# A Minibinder against a Formylmethanofuran Dehydrogenase Subunit E Domain-Containing Protein

The target is a bacterial formylmethanofuran dehydrogenase subunit E domain-containing protein.

Target sequence: MLEETTIIKSKAIFSDDKEHRLLLRKEWDSEKPTAMVIMINPNTADTVNFDMTTMLVLNNVSKLGFGSVNIVNLYSRIMEKLNLRFNGDDELIDNEADDVIEQYAAMSDAIIIAWGTIGKNTLRVRERQKYLLELIKQHAGKMYQIGRNACHPLTPAVRREWVLEPYEMEVIE

Starting minibinder: MKIEKINENTAVLRVEFEDGGYVEAEYVRIDGEINIADVAIKSDDHEKIERALDLQDEVFKEIMQ

All structures and all changes in binding described here were computed, not measured.

## 1. p.Glu24Asp/p.Glu26Asp/p.Ala40Phe

This candidate combined three substitutions, on binder strands 3 and 4, and was predicted to bind more weakly than the starting design. Glu24 had formed a salt bridge with target Lys81, and Asp24 kept it; Asp26 added another to the same lysine. Ala40 had packed on Lys81, whereas Phe40 packed on target Glu80. Elsewhere, binder Ile36 and Ile41 lost backbone hydrogen bonds to target Thr117 and Asn43. The bulky Phe40 may have disturbed the strand, but the three changes were not separated. The starting design remained the running best.

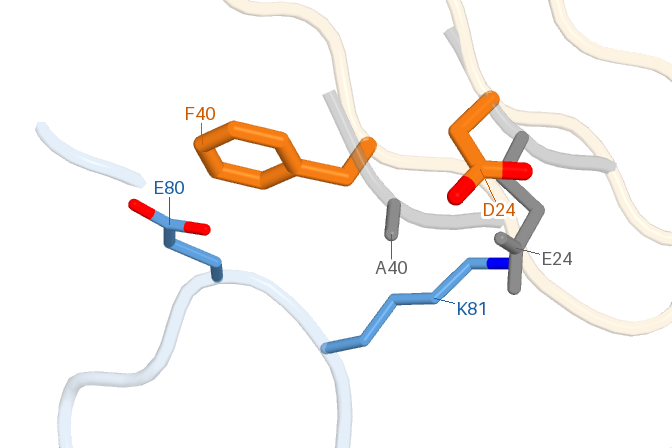
Close-up of p.Glu24Asp and p.Ala40Phe with target Glu80 and Lys81; the old side chains are gray, the new ones orange and the target's residues blue. The close-ups each come from a single predicted structure, whose polar contacts are dashed; the text counts only contacts that most of the models share.

## 2. p.Glu26Leu/p.Glu33Asp/p.Glu50Asp

With these three substitutions, the modelled interface deteriorated severely, and the model no longer placed the binder reliably. In the running best, Glu26 had no steady contact and Glu33 only grazed target Asn149. Glu50, on helix 1, did more: it packed on target Met52 and Arg159 and formed salt bridges with Arg159 and Arg160. Asp50 keeps the charge on a shorter side chain, which may reach those arginines less well, though the trio cannot be untangled. The starting design was kept.

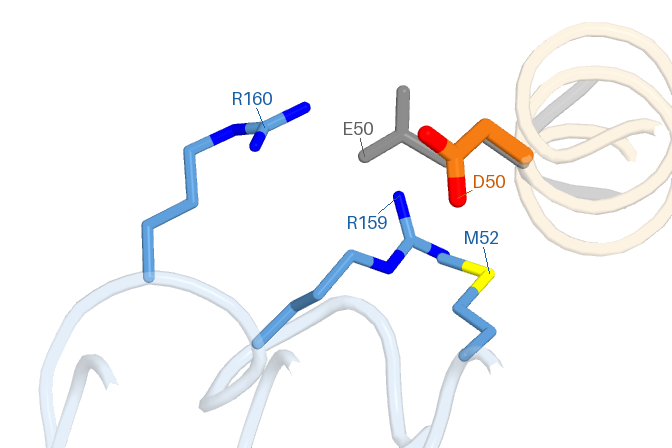
Close-up of p.Glu50Asp, the variant laid onto the earlier design's pose, with target Met52, Arg159 and Arg160.

## 3. p.Asn35Ser/p.Asp38Met/p.Leu53Asp

This trio was expected to be a much weaker binder, again without a dependable predicted placement. On strand 4, Asn35 had packed on target Thr117 and Asn149, while Asp38 made only slight contact with Ile118. On helix 1, Leu53 had packed on target Leu154. Putting a charged aspartate beside that leucine is a plausible source of trouble, but any of the three could have contributed. The running best was unchanged.

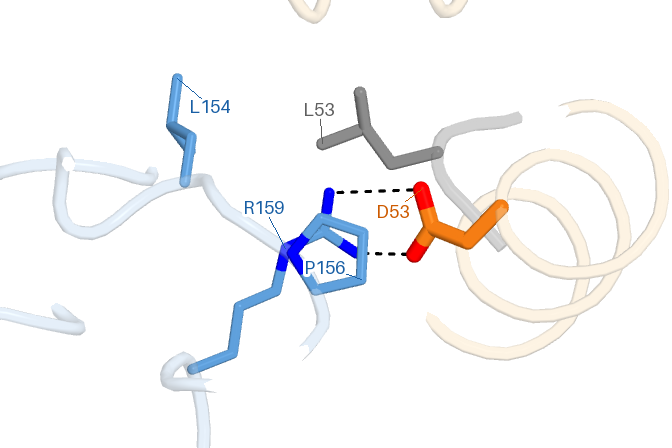
Close-up of p.Leu53Asp with target Leu154, Pro156 and Arg159.

## 4. p.Glu26Ala/p.Glu33Trp/p.Ile41Pro

Together, these substitutions were predicted to diminish binding greatly, and the variant's pose could not be trusted. Glu26 and Glu33 had contributed little direct contact. Ile41, on strand 4, had packed on target Leu154, and its backbone had hydrogen-bonded to target Asn43. Proline is rigid and fits poorly within a strand, so it may have upset this edge, although the large Trp33 is also a suspect. The starting design stayed in place.

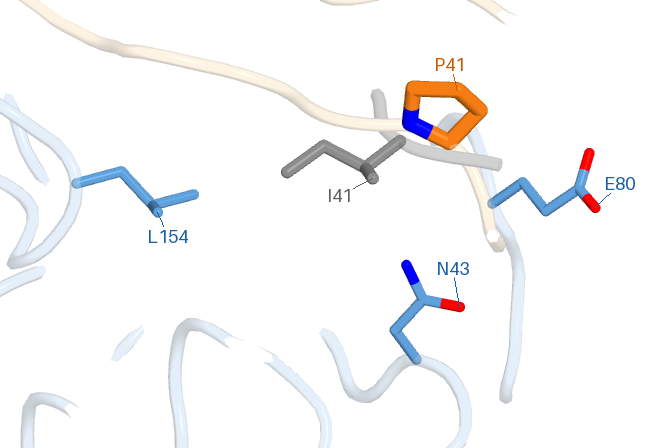
Close-up of p.Ile41Pro, the variant laid onto the earlier design's pose, with target Asn43, Glu80 and Leu154.

## 5. p.Lys61Glu

This single substitution, near the end of helix 1, was predicted to boost binding, and it was carried forward. Neither Lys61 nor Glu61 made a steady contact with the target, so direct contacts do not explain the gain. Elsewhere, binder Ile34 and Asp57 now packed on target Pro156, and Asp57 formed a salt bridge with Arg159. In exchange, Ile36 and Ile41 lost their packing on Leu154, and Glu50 its packing on Met52. The reversed charge may have favored a slightly different placement, but that is only a possibility.

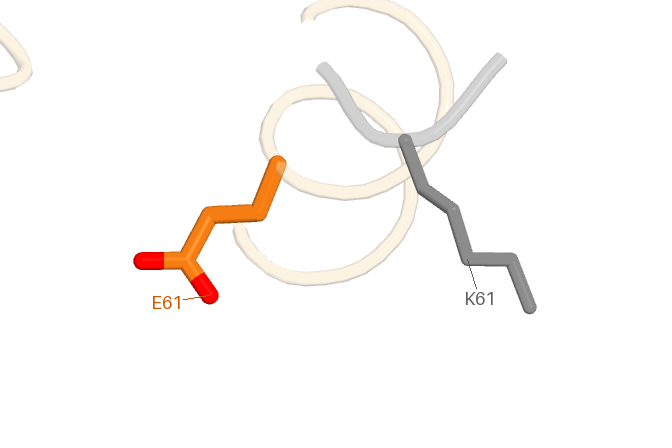
Close-up of p.Lys61Glu, with the old binder laid onto the new pose and no target residue close enough to be drawn.

## 6. p.Lys42Glu

Reversing the charge at this strand 4 position was predicted to make binding much weaker. Lys42 had packed on target Glu80; Glu42 instead set one negative charge near another. Repulsion is the likeliest reason. Binder Asp57 also lost its salt bridge with target Arg159, while Glu50 regained packing on Met52 and Arg159, which evidently did not compensate in the prediction. The running best still carried only p.Lys61Glu.

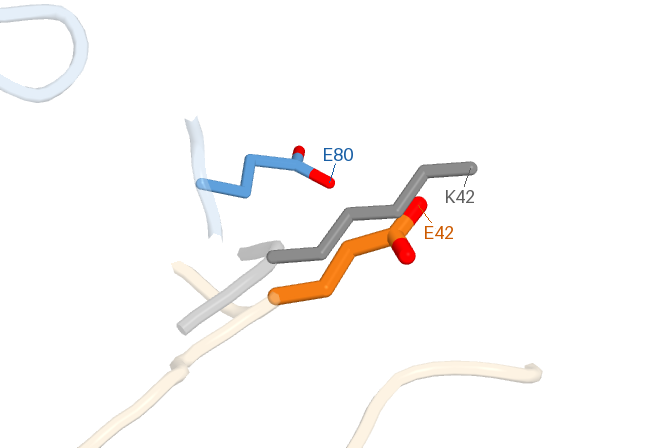
Close-up of p.Lys42Glu with target Glu80.

## 7. p.Ile36Asn

Here the modelled interface deteriorated sharply. Ile36, on strand 4, had packed on target His152 and Thr155 while its backbone hydrogen-bonded to Thr117. Asn36 kept a backbone hydrogen bond to Thr117 but lost the packing, and nearby Val39 lost its packing on His152. Exchanging a greasy side chain for a polar one probably suits this surface badly. The substitution was not carried forward.

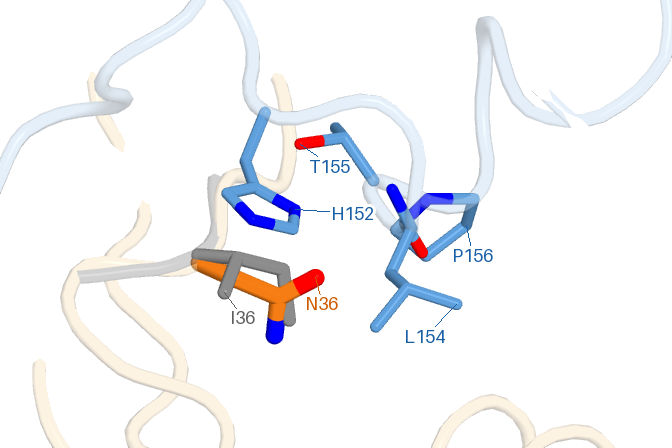
Close-up of p.Ile36Asn with target His152, Leu154, Thr155 and Pro156.

## 8. p.His46Phe

This helix 1 substitution was predicted to leave binding essentially unchanged. His46 had packed on target Met52, and Phe46 packed on Asp51, Met52 and Met55. Binder Ile36 and Leu53 also gained packing on Leu154, but Asp57 lost its contacts with Pro156 and Arg159. The broader aromatic contact may have been offset by those losses. The running best stayed as it was, with His46.

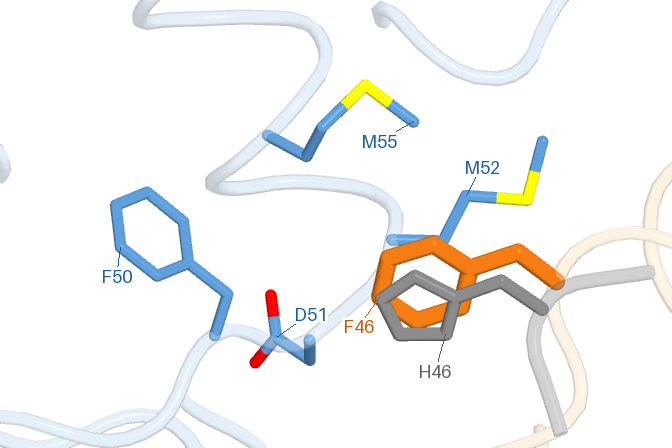
Close-up of p.His46Phe with target Phe50, Asp51, Met52 and Met55.

## 9. p.Asp38Gln

Binding was again predicted to stay about the same. On strand 4, Asp38 had no steady contact in the running best, and Gln38 came only lightly against target Lys81, Leu82 and Ile118. With so little at stake on either side, a neutral result is unsurprising. Asp38 was retained.

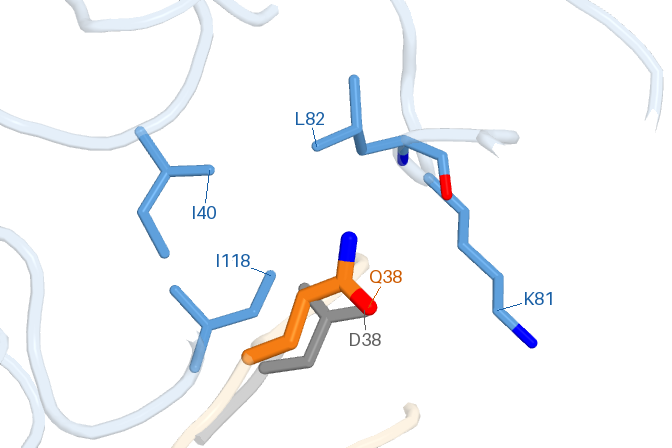
Close-up of p.Asp38Gln with target Ile40, Lys81, Leu82 and Ile118.

## 10. p.Ile30Val/p.Ile36Glu/p.Ile41Phe

This candidate, altering three isoleucines, was expected to be a far weaker binder, and its placement on the target was unreliable. Ile30 had packed on target Thr117 and Lys120, Ile36 on His152 and Thr155, and the Ile41 backbone had hydrogen-bonded to Asn43. A charged Glu36 in place of a hydrophobic contact is a reasonable suspect, given the result with Asn36, but the other two changes cannot be cleared. The running best held.

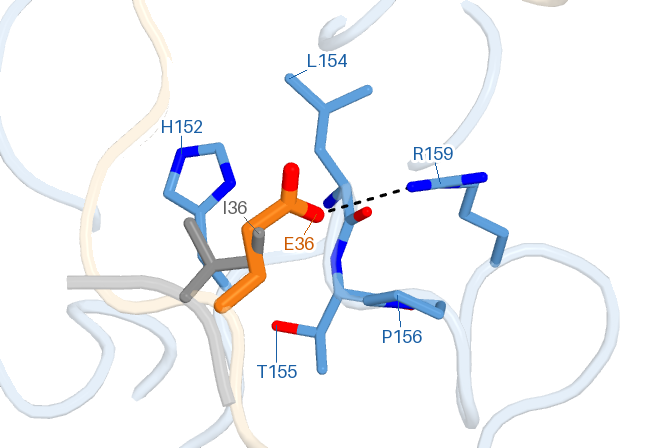
Close-up of p.Ile36Glu with target His152, Leu154, Thr155, Pro156 and Arg159.

## 11. p.Glu33Tyr

The tyrosine variant was predicted to bind much more weakly, even though it gained a contact. Glu33, on strand 4, had touched nothing steadily; Tyr33 packed on target Arg148. Meanwhile Ile34 and Asp57 lost their contacts with Pro156, and Asp57 its salt bridge with Arg159. Those same losses accompanied the neutral p.His46Phe, so they do not suffice as an explanation. The large ring may simply fit poorly here. Glu33 was kept.

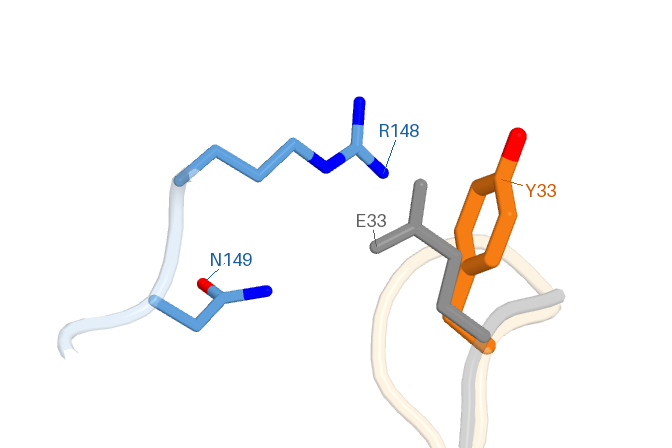
Close-up of p.Glu33Tyr with target Arg148 and Asn149.

## 12. p.Tyr22Gln/p.Val28Ile/p.Glu33Arg

As a set, these substitutions were predicted to diminish binding greatly, and no trustworthy pose emerged. On strand 3, Tyr22 had hydrogen-bonded to target Glu80 and Val28 had only brushed Thr117. Glu33 had lacked a steady contact, but Arg33 would bring positive charge to the neighborhood of target Arg148, which may be unfavorable. Nothing isolates that effect from the other two changes. The running best was unaltered.

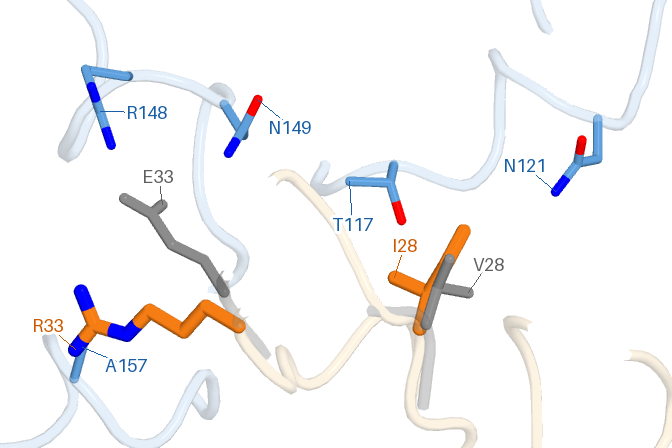
Close-up of p.Val28Ile and p.Glu33Arg, the variant laid onto the earlier design's pose, with target Thr117, Asn121, Arg148, Asn149 and Ala157.

## 13. p.Ile36Arg

Arginine at this strand 4 position was expected to give a much weaker binder, and the model could not position the variant with confidence. The isoleucine it replaced had packed on target His152 and Thr155. Like Asn36, Arg36 gives up a compact hydrophobic side chain, which probably matters more here than any new polar group. Ile36 therefore stayed.

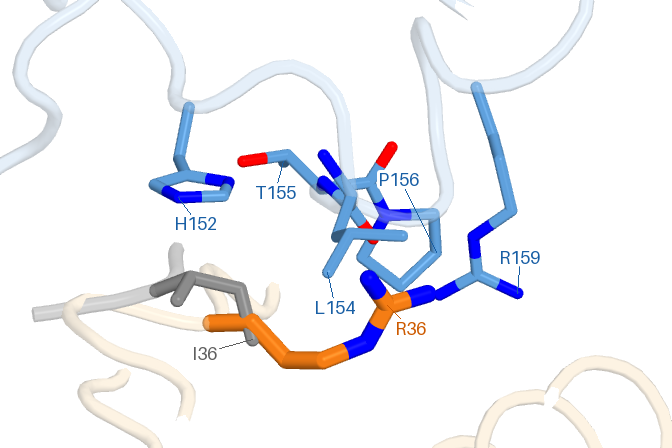
Close-up of p.Ile36Arg with the variant laid onto the earlier design's pose, showing target His152, Leu154, Thr155, Pro156 and Arg159.

## 14. p.Ala40Gly

Removing this strand 4 methyl group improved the modelled interface, and the substitution joined p.Lys61Glu in the running best. Ala40 had packed on target Lys81, while Gly40 made only slight contact with Glu80 and Lys81. Its neighbors gained: Glu24 packed on Lys81, Asp38 formed a salt bridge with it, and the backbone of Ile41 hydrogen-bonded to that of Glu80. The smaller residue may have let the strand sit closer to the target.

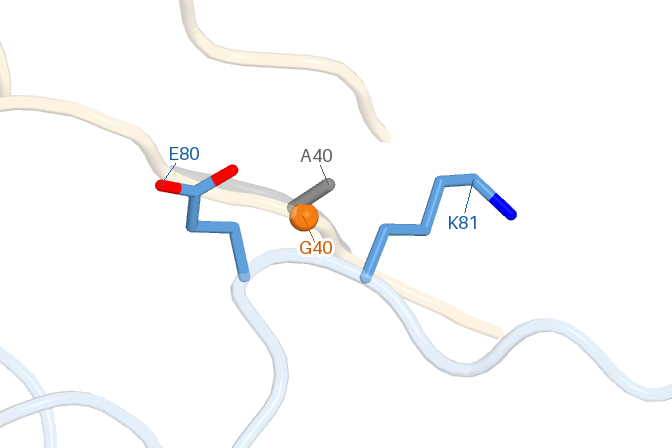
Close-up of p.Ala40Gly with target Glu80 and Lys81.

## 15. p.Asp38Gln

Tried again, now beside Gly40, this substitution made no appreciable difference to predicted binding. Asp38 had a salt bridge with target Lys81 this time. Gln38 gave that up, packed on Lys81 and Ile118, and hydrogen-bonded through its side chain to the backbone of Leu82. The lost charge pairing and the new polar contact may roughly cancel. Asp38 remained in the running best.

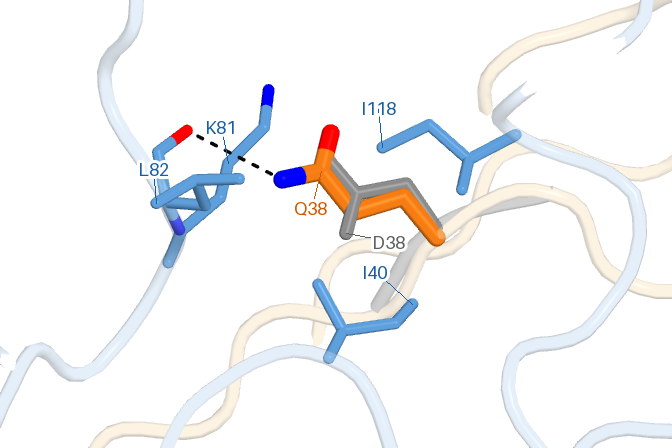
Close-up of p.Asp38Gln with target Ile40, Lys81, Leu82 and Ile118.

## 16. p.Asn35Leu/p.Val39Ala/p.His46Phe

This combination was predicted to bind more tightly, and all three substitutions were carried forward. Leu35 kept Asn35's packing on target Thr117 and Asn149 but lost its hydrogen bond to Asn149, which binder Glu33 now made. Val39 had packed on His152 and Leu154; Ala39 touched them only lightly. His46 had hydrogen-bonded to the backbone of Phe50; Phe46 gave that up and added Met55 to its packing on Phe50, Asp51 and Met52. More hydrophobic contact may have helped, but the gain cannot be assigned to one change.

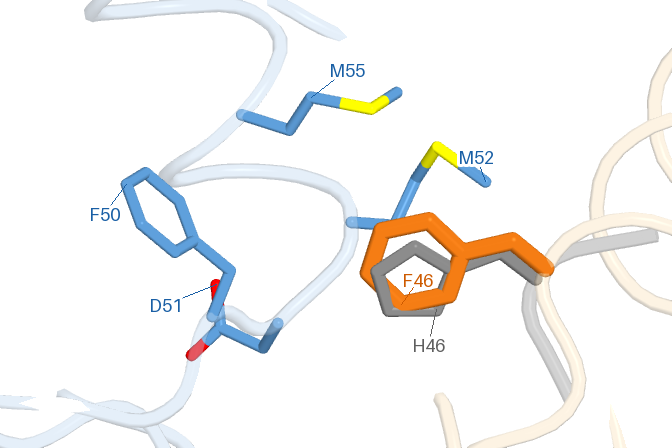
Close-up of p.His46Phe with target Phe50, Asp51, Met52 and Met55.

## The final design

The last running best was the overall best, predicted to bind far more tightly than the starting design. It carries p.Asn35Leu/p.Val39Ala/p.Ala40Gly/p.His46Phe/p.Lys61Glu.

Final minibinder: MKIEKINENTAVLRVEFEDGGYVEAEYVRIDGEILIADAGIKSDDFEKIERALDLQDEVFEEIMQ

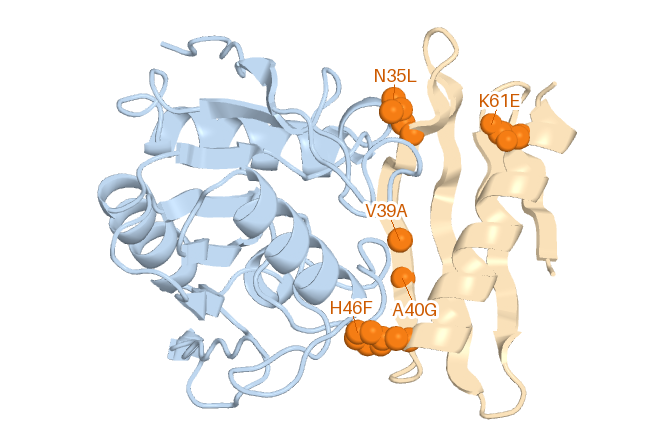
The whole final complex, with the target pale blue, the binder pale orange and the side chains that differ from the start shown as orange spheres.

## What this target wants from a binder

The predictions favor a binder whose strand 4 and helix 1 carry most of the interface. Position 36 needs a hydrophobic side chain against target His152 and Thr155: Asn and Arg each cost much predicted binding alone, and Glu failed within a trio. Position 42 favors positive charge beside Glu80, and Glu should be avoided there. Position 40 favors a very small residue; Gly improved on Ala, while Phe appeared only in a weaker combination.

Acids suit the basic patches: Glu24 faces Lys81, while Asp54 and Asp57 face Arg159, though neither aspartate was varied. Glu33 is best kept, since Tyr was much worse alone and Asp, Trp and Arg all appeared in failed combinations. On helix 1, position 46 accepts His or Phe near Met52; Phe was neutral alone and part of a later improving trio. In that trio, Leu35 and Ala39 were also accepted, but their separate effects are unknown. Position 38 tolerates Asp or Gln.

Proline at 41 and Asp at 53 are best treated with caution, as both occurred only in failed combinations. Glu61 was predicted to help without touching the target, a reminder that visible contacts do not explain everything.